Designing a minibinder against a PadR regulator domain

A tyrosine stands on one helix of this target, on a surface it shares with several arginines, a loop and a stretch of beta strand. The target is the PadR N-terminal domain-containing transcription regulator from Nocardiaceae, and the binder is a helical protein of 93 residues. Every structure and binding outcome here comes from computation, and none is measured.

Target sequence: MGSLSGSAMLDCGLLLLLAERPDHGYSLRDRLEKFGLHIHDEPGVLYRRLHVLERRGLIEHCLHRSSRGPTRKVYSATAVGMAELDNQASSLRDTFGIIRQWLIAHSDLIADDVDR

Starting binder: MNLEELIESFEEWFDNLAAEVKKDKRNLKYFRRKFLRTAREFKRAAKNNSELTEEEVEEFEQLIFDYRMDFEDFLKKMEKLAELEELEELEEQ

In silico complex, binder last:
Amino acid sequence: MGSLSGSAMLDCGLLLLLAERPDHGYSLRDRLEKFGLHIHDEPGVLYRRLHVLERRGLIEHCLHRSSRGPTRKVYSATAVGMAELDNQASSLRDTFGIIRQWLIAHSDLIADDVDR
Amino acid sequence: MNLEELIESFEEWFDNLAAEVKKDKRNLKYFRRKFLRTAREFKRAAKNNSELTEEEVEEFEQLIFDYRMDFEDFLKKMEKLAELEELEELEEQ
């Protein structure tokens, strides 16, 4: 899975999760982990990717006071982000097809070896 | 310095700090203090920056808060890892 860019997968995951519902960064970390996208040992990476997605116009934020104390950023997908999500799905589908072909070829290679 | 440039500067500094923590997991109190001190300096620089609106300053302060929470979780993990490594060394005897 290292050949699938970790950054690209993280960006795809973030956009998908925010398209499901707006959220703040702390909650997003838990949601990413449950989705299988682990950012555990890279502090700050979540917020850097959110910053990049916002610069690209795919997400936006509002400032929300949730309790006494610091204001929270709540992120949401934009209309441009929703369109990009469709493009990402198409691209991932193509990649999955290539992965599947590779796995079939490898399985066939193993089966030929056993028949010898 | 606009908001984007200030964020990039802070994030670059943060990456260097996180790398230092990974190299020296036994000095976490120092790294926590270094983060808090430098974060305060960044907040002051933002407040004194005539190119930033009050809303942009608030957005930058919220970014620092998010990074602080992430850093605290990272430090807890590094502390736990350092304790486990110490125990494993003792048990190899």

The binder's first helix faces the target's Pro43, Arg48, His51 and Arg55. Its third helix runs from the target's strands, past Tyr47 and Arg29, to the loop carrying His40 and Asp41. Each variant mutates the binder and is compared with the parent sequence, the best design so far.

The binder's Asp66 rests against the target's Tyr47. What happens with D66N? Prediction: the variant binds more weakly, and no reliable complex emerges. Asparagine keeps the shape but removes the charge, so the carboxylate may matter, though there are no trustworthy contacts to inspect. The parent sequence stays.

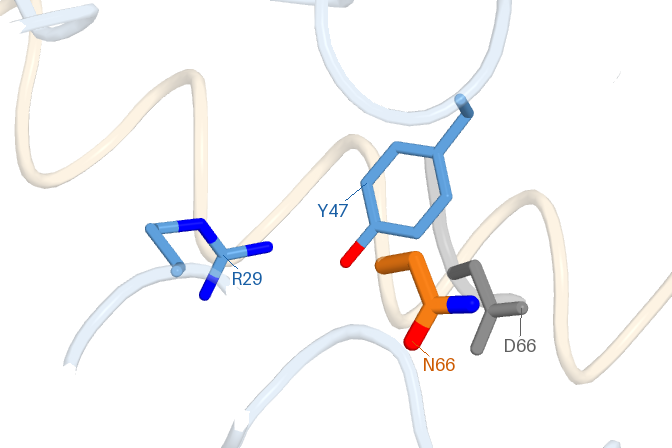
D66N, with the old side chain in gray, the new one in orange, and the target's Arg29 and Tyr47 in blue. These views use one predicted model apiece and draw its polar contacts as dashes; the discussion ignores those that don't recur across predictions.

What about D73Y, where the binder's Asp73 forms a salt bridge with the target's Arg29? Prediction: the mutation is computed to be unfavorable and is dropped. The model cannot place this binder with confidence. A neutral, bulky ring cannot supply the charge pair, which is a plausible cause.

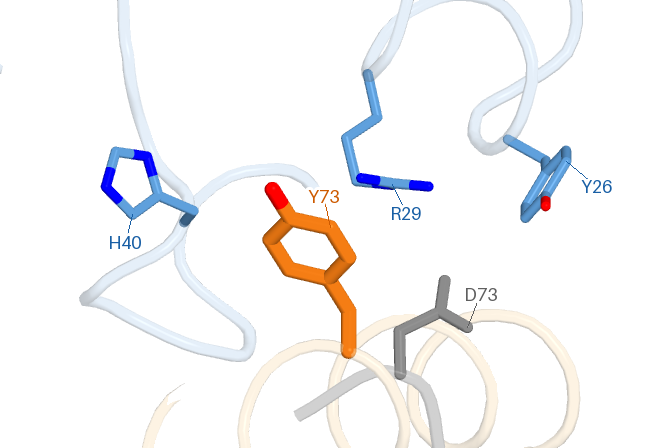
D73Y beside the target's Tyr26, Arg29 and His40.

The binder's Met69 has no lasting contact with the target. What does M69R do? Prediction: this variant binds more tightly and becomes the parent sequence. The arginine lies against the target's Tyr26, while the binder's Glu59 settles against the target's His61 and its Gln62 loosens from the target's Thr71. A flat, positive guanidinium group suits an aromatic ring, so the new contact probably explains the gain.

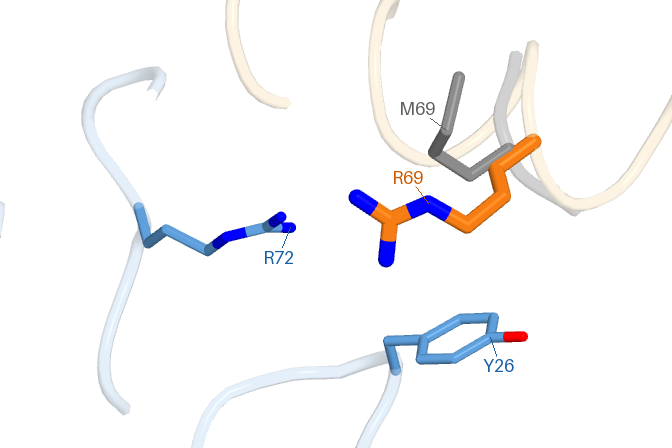
M69R with the target's Tyr26 and Arg72.

The binder's Glu11 pairs with the target's Arg48, and its Lys77 now only grazes the target's His40. How does E11Q+K77Y fare? Prediction: the pair is computed to be favorable, and both mutations are kept. Gln11 trades the salt bridge for packing against Arg48. Tyr77 covers the target's His40 and Asp41, and the binder's Phe74 also reaches Asp41, though some packing on the target's strands is lost. Better coverage of the loop may help, but neither mutation can be credited alone.

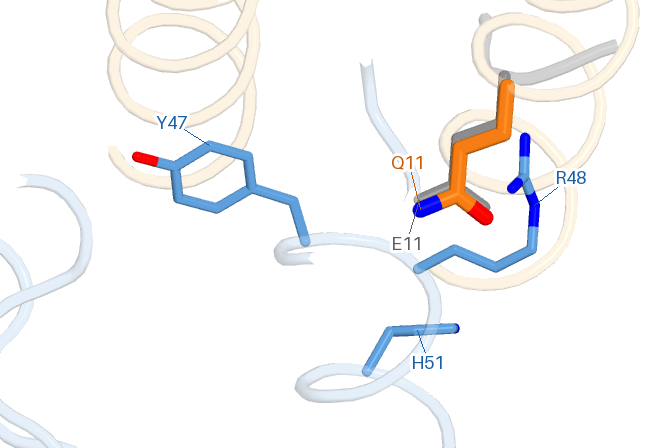
E11Q among the target's Tyr47, Arg48 and His51.

The binder's Asp66 still lies against the target's Tyr47. How does D66L compare? Prediction: weaker binding, so the aspartate stays. Leucine touches the same ring, and the binder's Glu59 even adds packing on the target's His61 and Lys73. The contacts do not explain the loss, but once again a negative charge has gone.

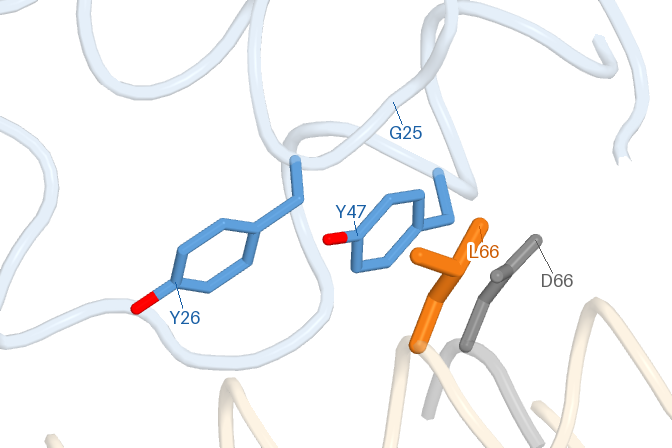
D66L near the target's Gly25, Tyr26 and Tyr47.

What follows from E4Q, given the salt bridge between the binder's Glu4 and the target's Arg55? Prediction: binding is essentially unchanged, and the parent sequence stands. Glutamine still leans on Arg55, and the binder's Glu8 gains a hydrogen bond to the target's His51. This bridge at the edge of the site seems replaceable.

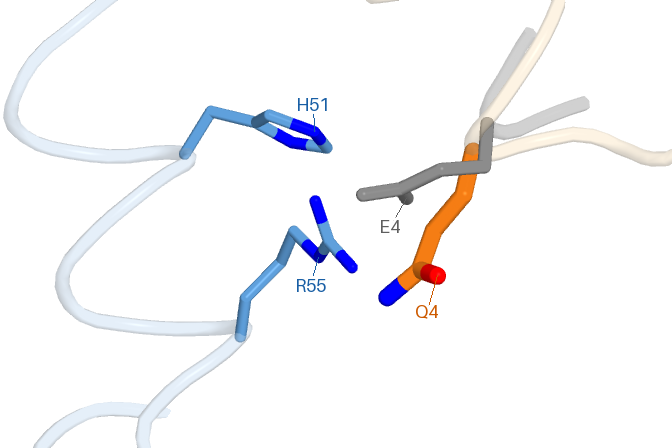
E4Q with the target's His51 and Arg55.

The binder's Lys22 hydrogen-bonds to the backbone of the target's Asp41, and its Phe74 sits against the target's Asp41 and Pro43. What comes of K22P+F74H? Prediction: the pair is computed to be neutral and is not adopted. Proline makes no persistent contact, while histidine covers the same residues as phenylalanine. The lysine's bond looks dispensable, unless opposing effects cancel.

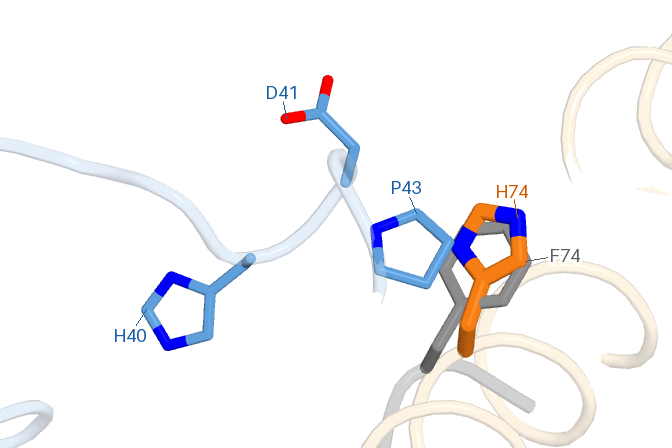
F74H at the target's His40, Asp41 and Pro43.

And F74W, replacing that same binder ring beside the target's Asp41 and Pro43? Prediction: the variant binds more tightly and is the new parent sequence. Tryptophan keeps the packing and adds a hydrogen bond to Asp41. Elsewhere, the binder's Gln11 bonds to the backbone of the target's Tyr47 and contacts with the target's Leu63 and Thr71 return, while the binder's Lys22 lets go. The indole probably suits this loop by offering a broad face and an NH donor together.

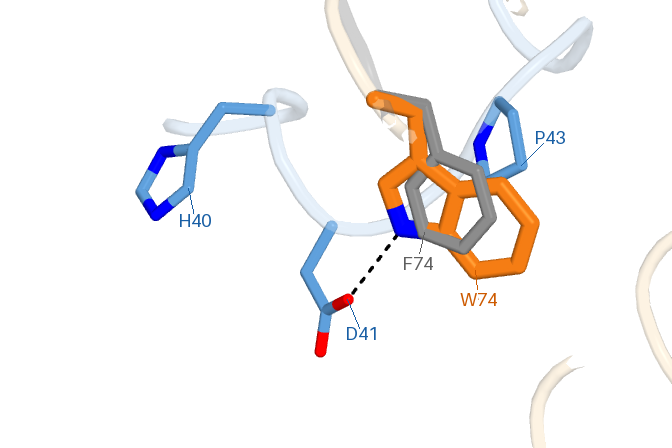
F74W facing the target's His40, Asp41 and Pro43.

What does D66A do in place of the binder's aspartate against the target's Tyr47? Prediction: it is computed to be unfavorable and is discarded. Alanine still touches the ring, though the binder's Tyr77 slips off the target's Asp41. An amide, a branched hydrocarbon and a methyl group all fall short here, which suggests that this basic surface favors the charge, even with no salt bridge evident.

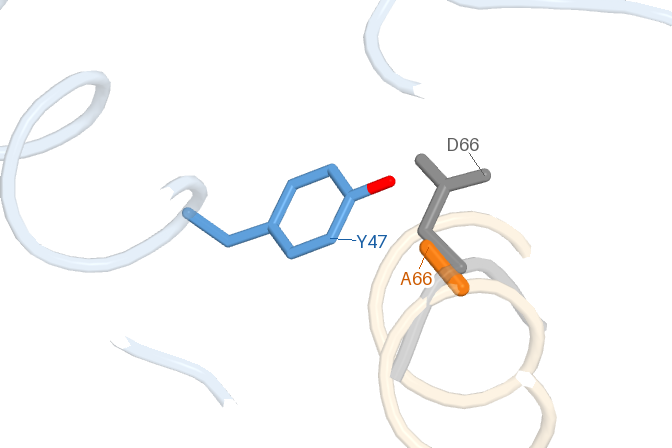
D66A next to the target's Tyr47.

The binder's Glu59 hydrogen-bonds to the target's His61 and lies against both that residue and the target's Leu63. Where does E59K lead? Prediction: to weaker binding, so glutamate remains. Lysine retains only the packing on His61, and the binder's Gln11 loses its backbone bond. A positive charge near the target's Lys73 is probably unwelcome as well.

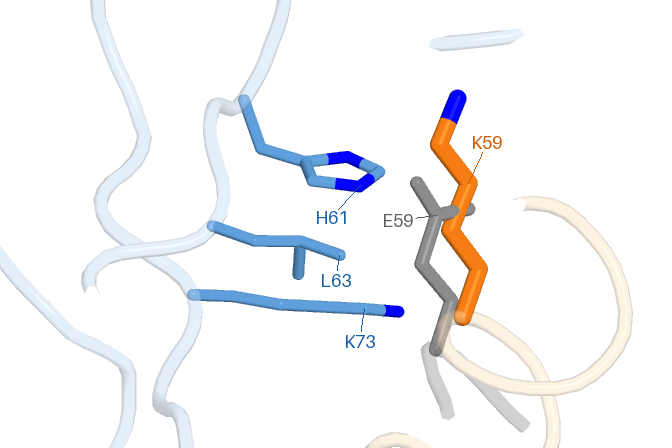
E59K with the target's His61, Leu63 and Lys73.

What about E59D, shortening the same binder glutamate beside the target's His61 and Leu63? Prediction: tighter binding, and the mutation is carried forward. Aspartate gives up Leu63, keeps its hold on His61 and gains a salt bridge with the target's Lys73. The shorter side chain appears to place its oxygens within reach of both partners.

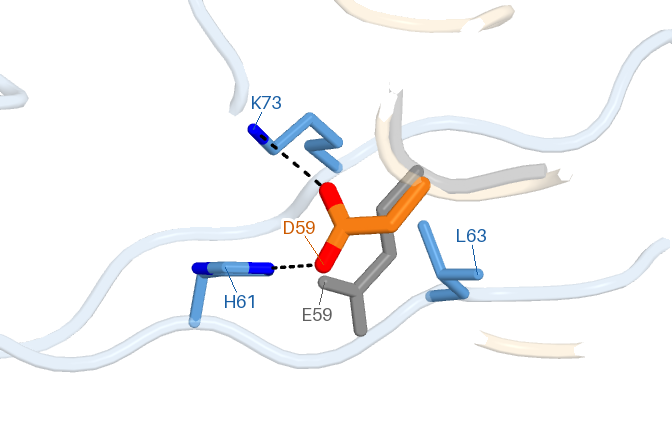
E59D with the target's His61, Leu63 and Lys73.

The binder's Asp70 pairs with the target's Arg29, bonds to the backbone of its Gly44 and touches its Tyr47. The binder's Trp74 holds the target's Asp41 and Pro43. What is the effect of D70M+W74T? Prediction: the variant binds far more weakly, yields no dependable structure of the complex, and is rejected. Methionine cannot reproduce the aspartate's polar bonds, and threonine lacks the indole's reach. Either loss, or both, could be responsible.

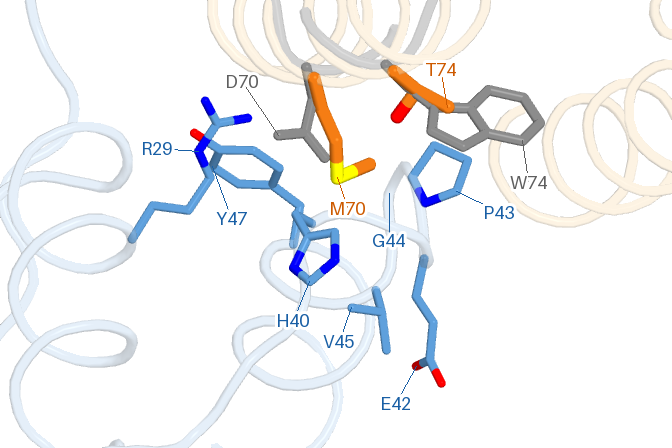
D70M+W74T laid onto the earlier design's pose, near the target's Arg29, Pro43, Gly44 and Tyr47.

The binder's Tyr77 covers the target's His40 and Asp41. How does Y77R fare? Prediction: binding is about the same, and tyrosine stays. Arginine rests on His40 and forms a salt bridge with Asp41, but the binder's Trp74 loses its hydrogen bond to that aspartate. One interaction may simply replace the other.

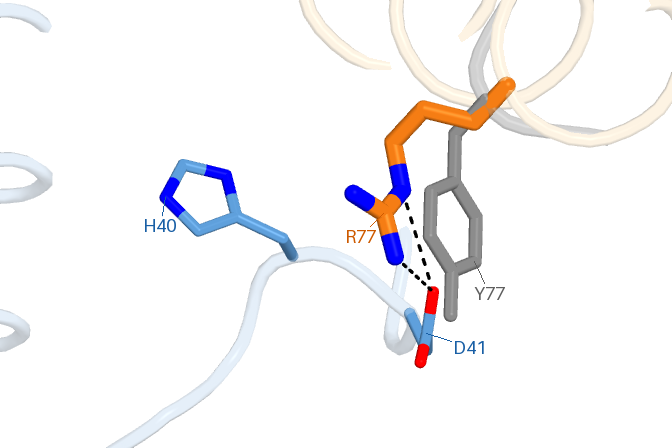
Y77R beside the target's His40 and Asp41.

The binder's Leu63 only brushes the target's Tyr47 and Lys73, while the binder's Asp73 pairs with the target's Arg29. What happens with L63F+D73E? Prediction: the combination is computed to be unfavorable, and neither mutation is kept. Phenylalanine merely skims the target's Lys73, and the glutamate finds no steady partner despite its charge. The longer acid may be misplaced for Arg29, in keeping with the D73Y result, though the phenylalanine could share the blame.

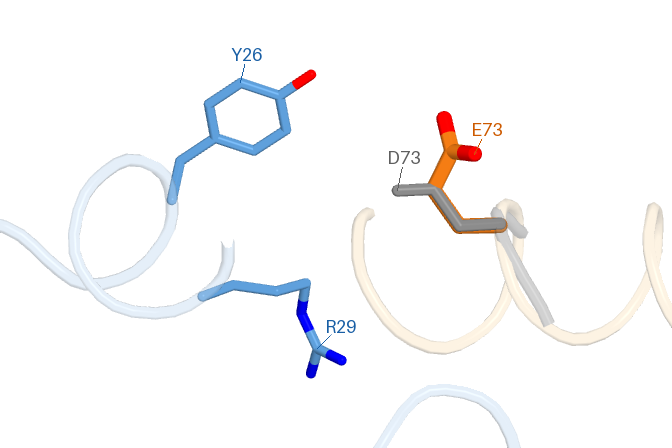
D73E near the target's Tyr26 and Arg29.

The binder's Ala18 scarcely reaches the target's Pro43. What does A18Y bring? Prediction: no clear change in binding, so the parent sequence is retained. Tyrosine lies against Pro43 and bonds to the backbone of the target's Asp41. However, the binder's Phe14 leaves the target's Gly44 and its Tyr77 leaves the target's His40, so gains and losses may balance.

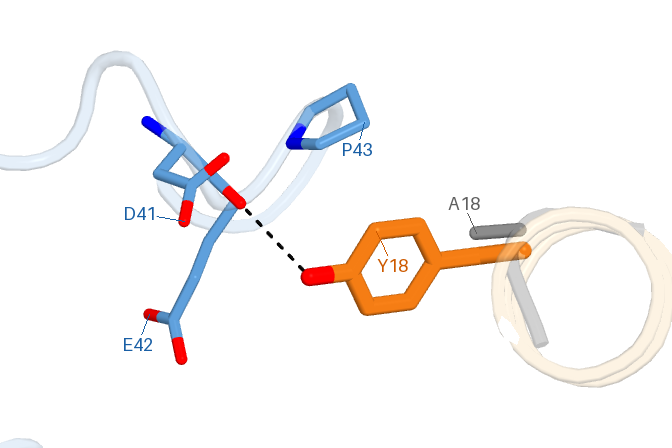
A18Y at the target's Asp41, Glu42 and Pro43.

The binder's Asp59 links the target's His61 and Lys73. How does D59S compare? Prediction: the mutation is computed to be neutral, and aspartate stays. Serine hydrogen-bonds to both partners, and the binder's Leu63 moves against the target's Tyr47. A short polar group that reaches both residues seems to matter more here than a full charge.

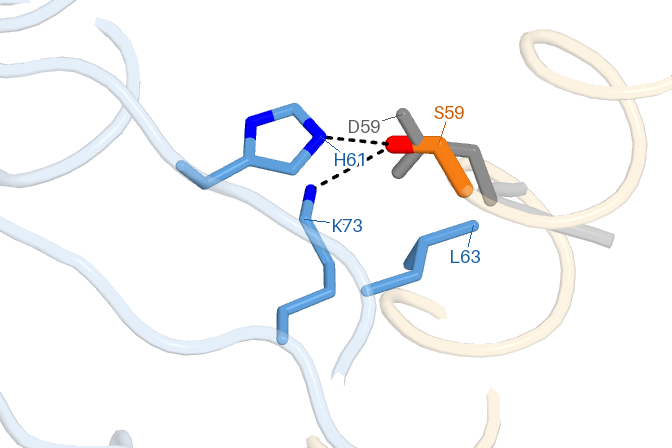
D59S with the target's His61, Leu63 and Lys73.

The best design overall carries E11Q+E59D+M69R+F74W+K77Y. It is predicted to bind far more tightly than the starting binder, and its interface is modelled with confidence.

Final binder: MNLEELIESFQEWFDNLAAEVKKDKRNLKYFRRKFLRTAREFKRAAKNNSELTEEEVEDFEQLIFDYRRDFEDWLKYMEKLAELEELEELEEQ

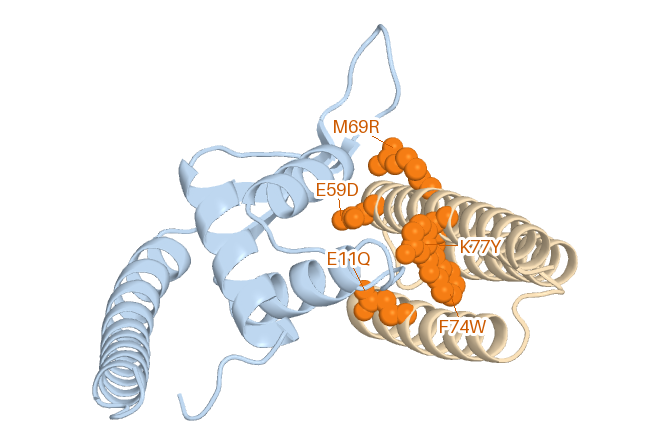
The whole final complex, with the target in pale blue, the binder in pale orange, and side chains that differ from the start as orange spheres.

So what does this target want? The predictions favor a third helix with aspartates at binder positions 66, 70 and 73, facing the target's Tyr47 and Arg29, although position 70 is tested only in a pair. They favor arginine at 69 against the target's Tyr26, tryptophan at 74 over its Asp41 and Pro43, and a short polar residue, aspartate or serine, at 59 between its His61 and Lys73. Position 77 accepts tyrosine or arginine beside the target's His40.

On the binder's first helix, the modelled interface uses Ile7 against the target's His51, Phe14 against its Pro43, and Gln11 and Asp15 at its Arg48. Position 4 tolerates losing its charge, and extra bulk at 18 brings no computed gain. The predictions argue against removing the charge at 66, placing lysine at 59, putting larger side chains at 73, or giving up the aspartate at 70 and the ring at 74 together.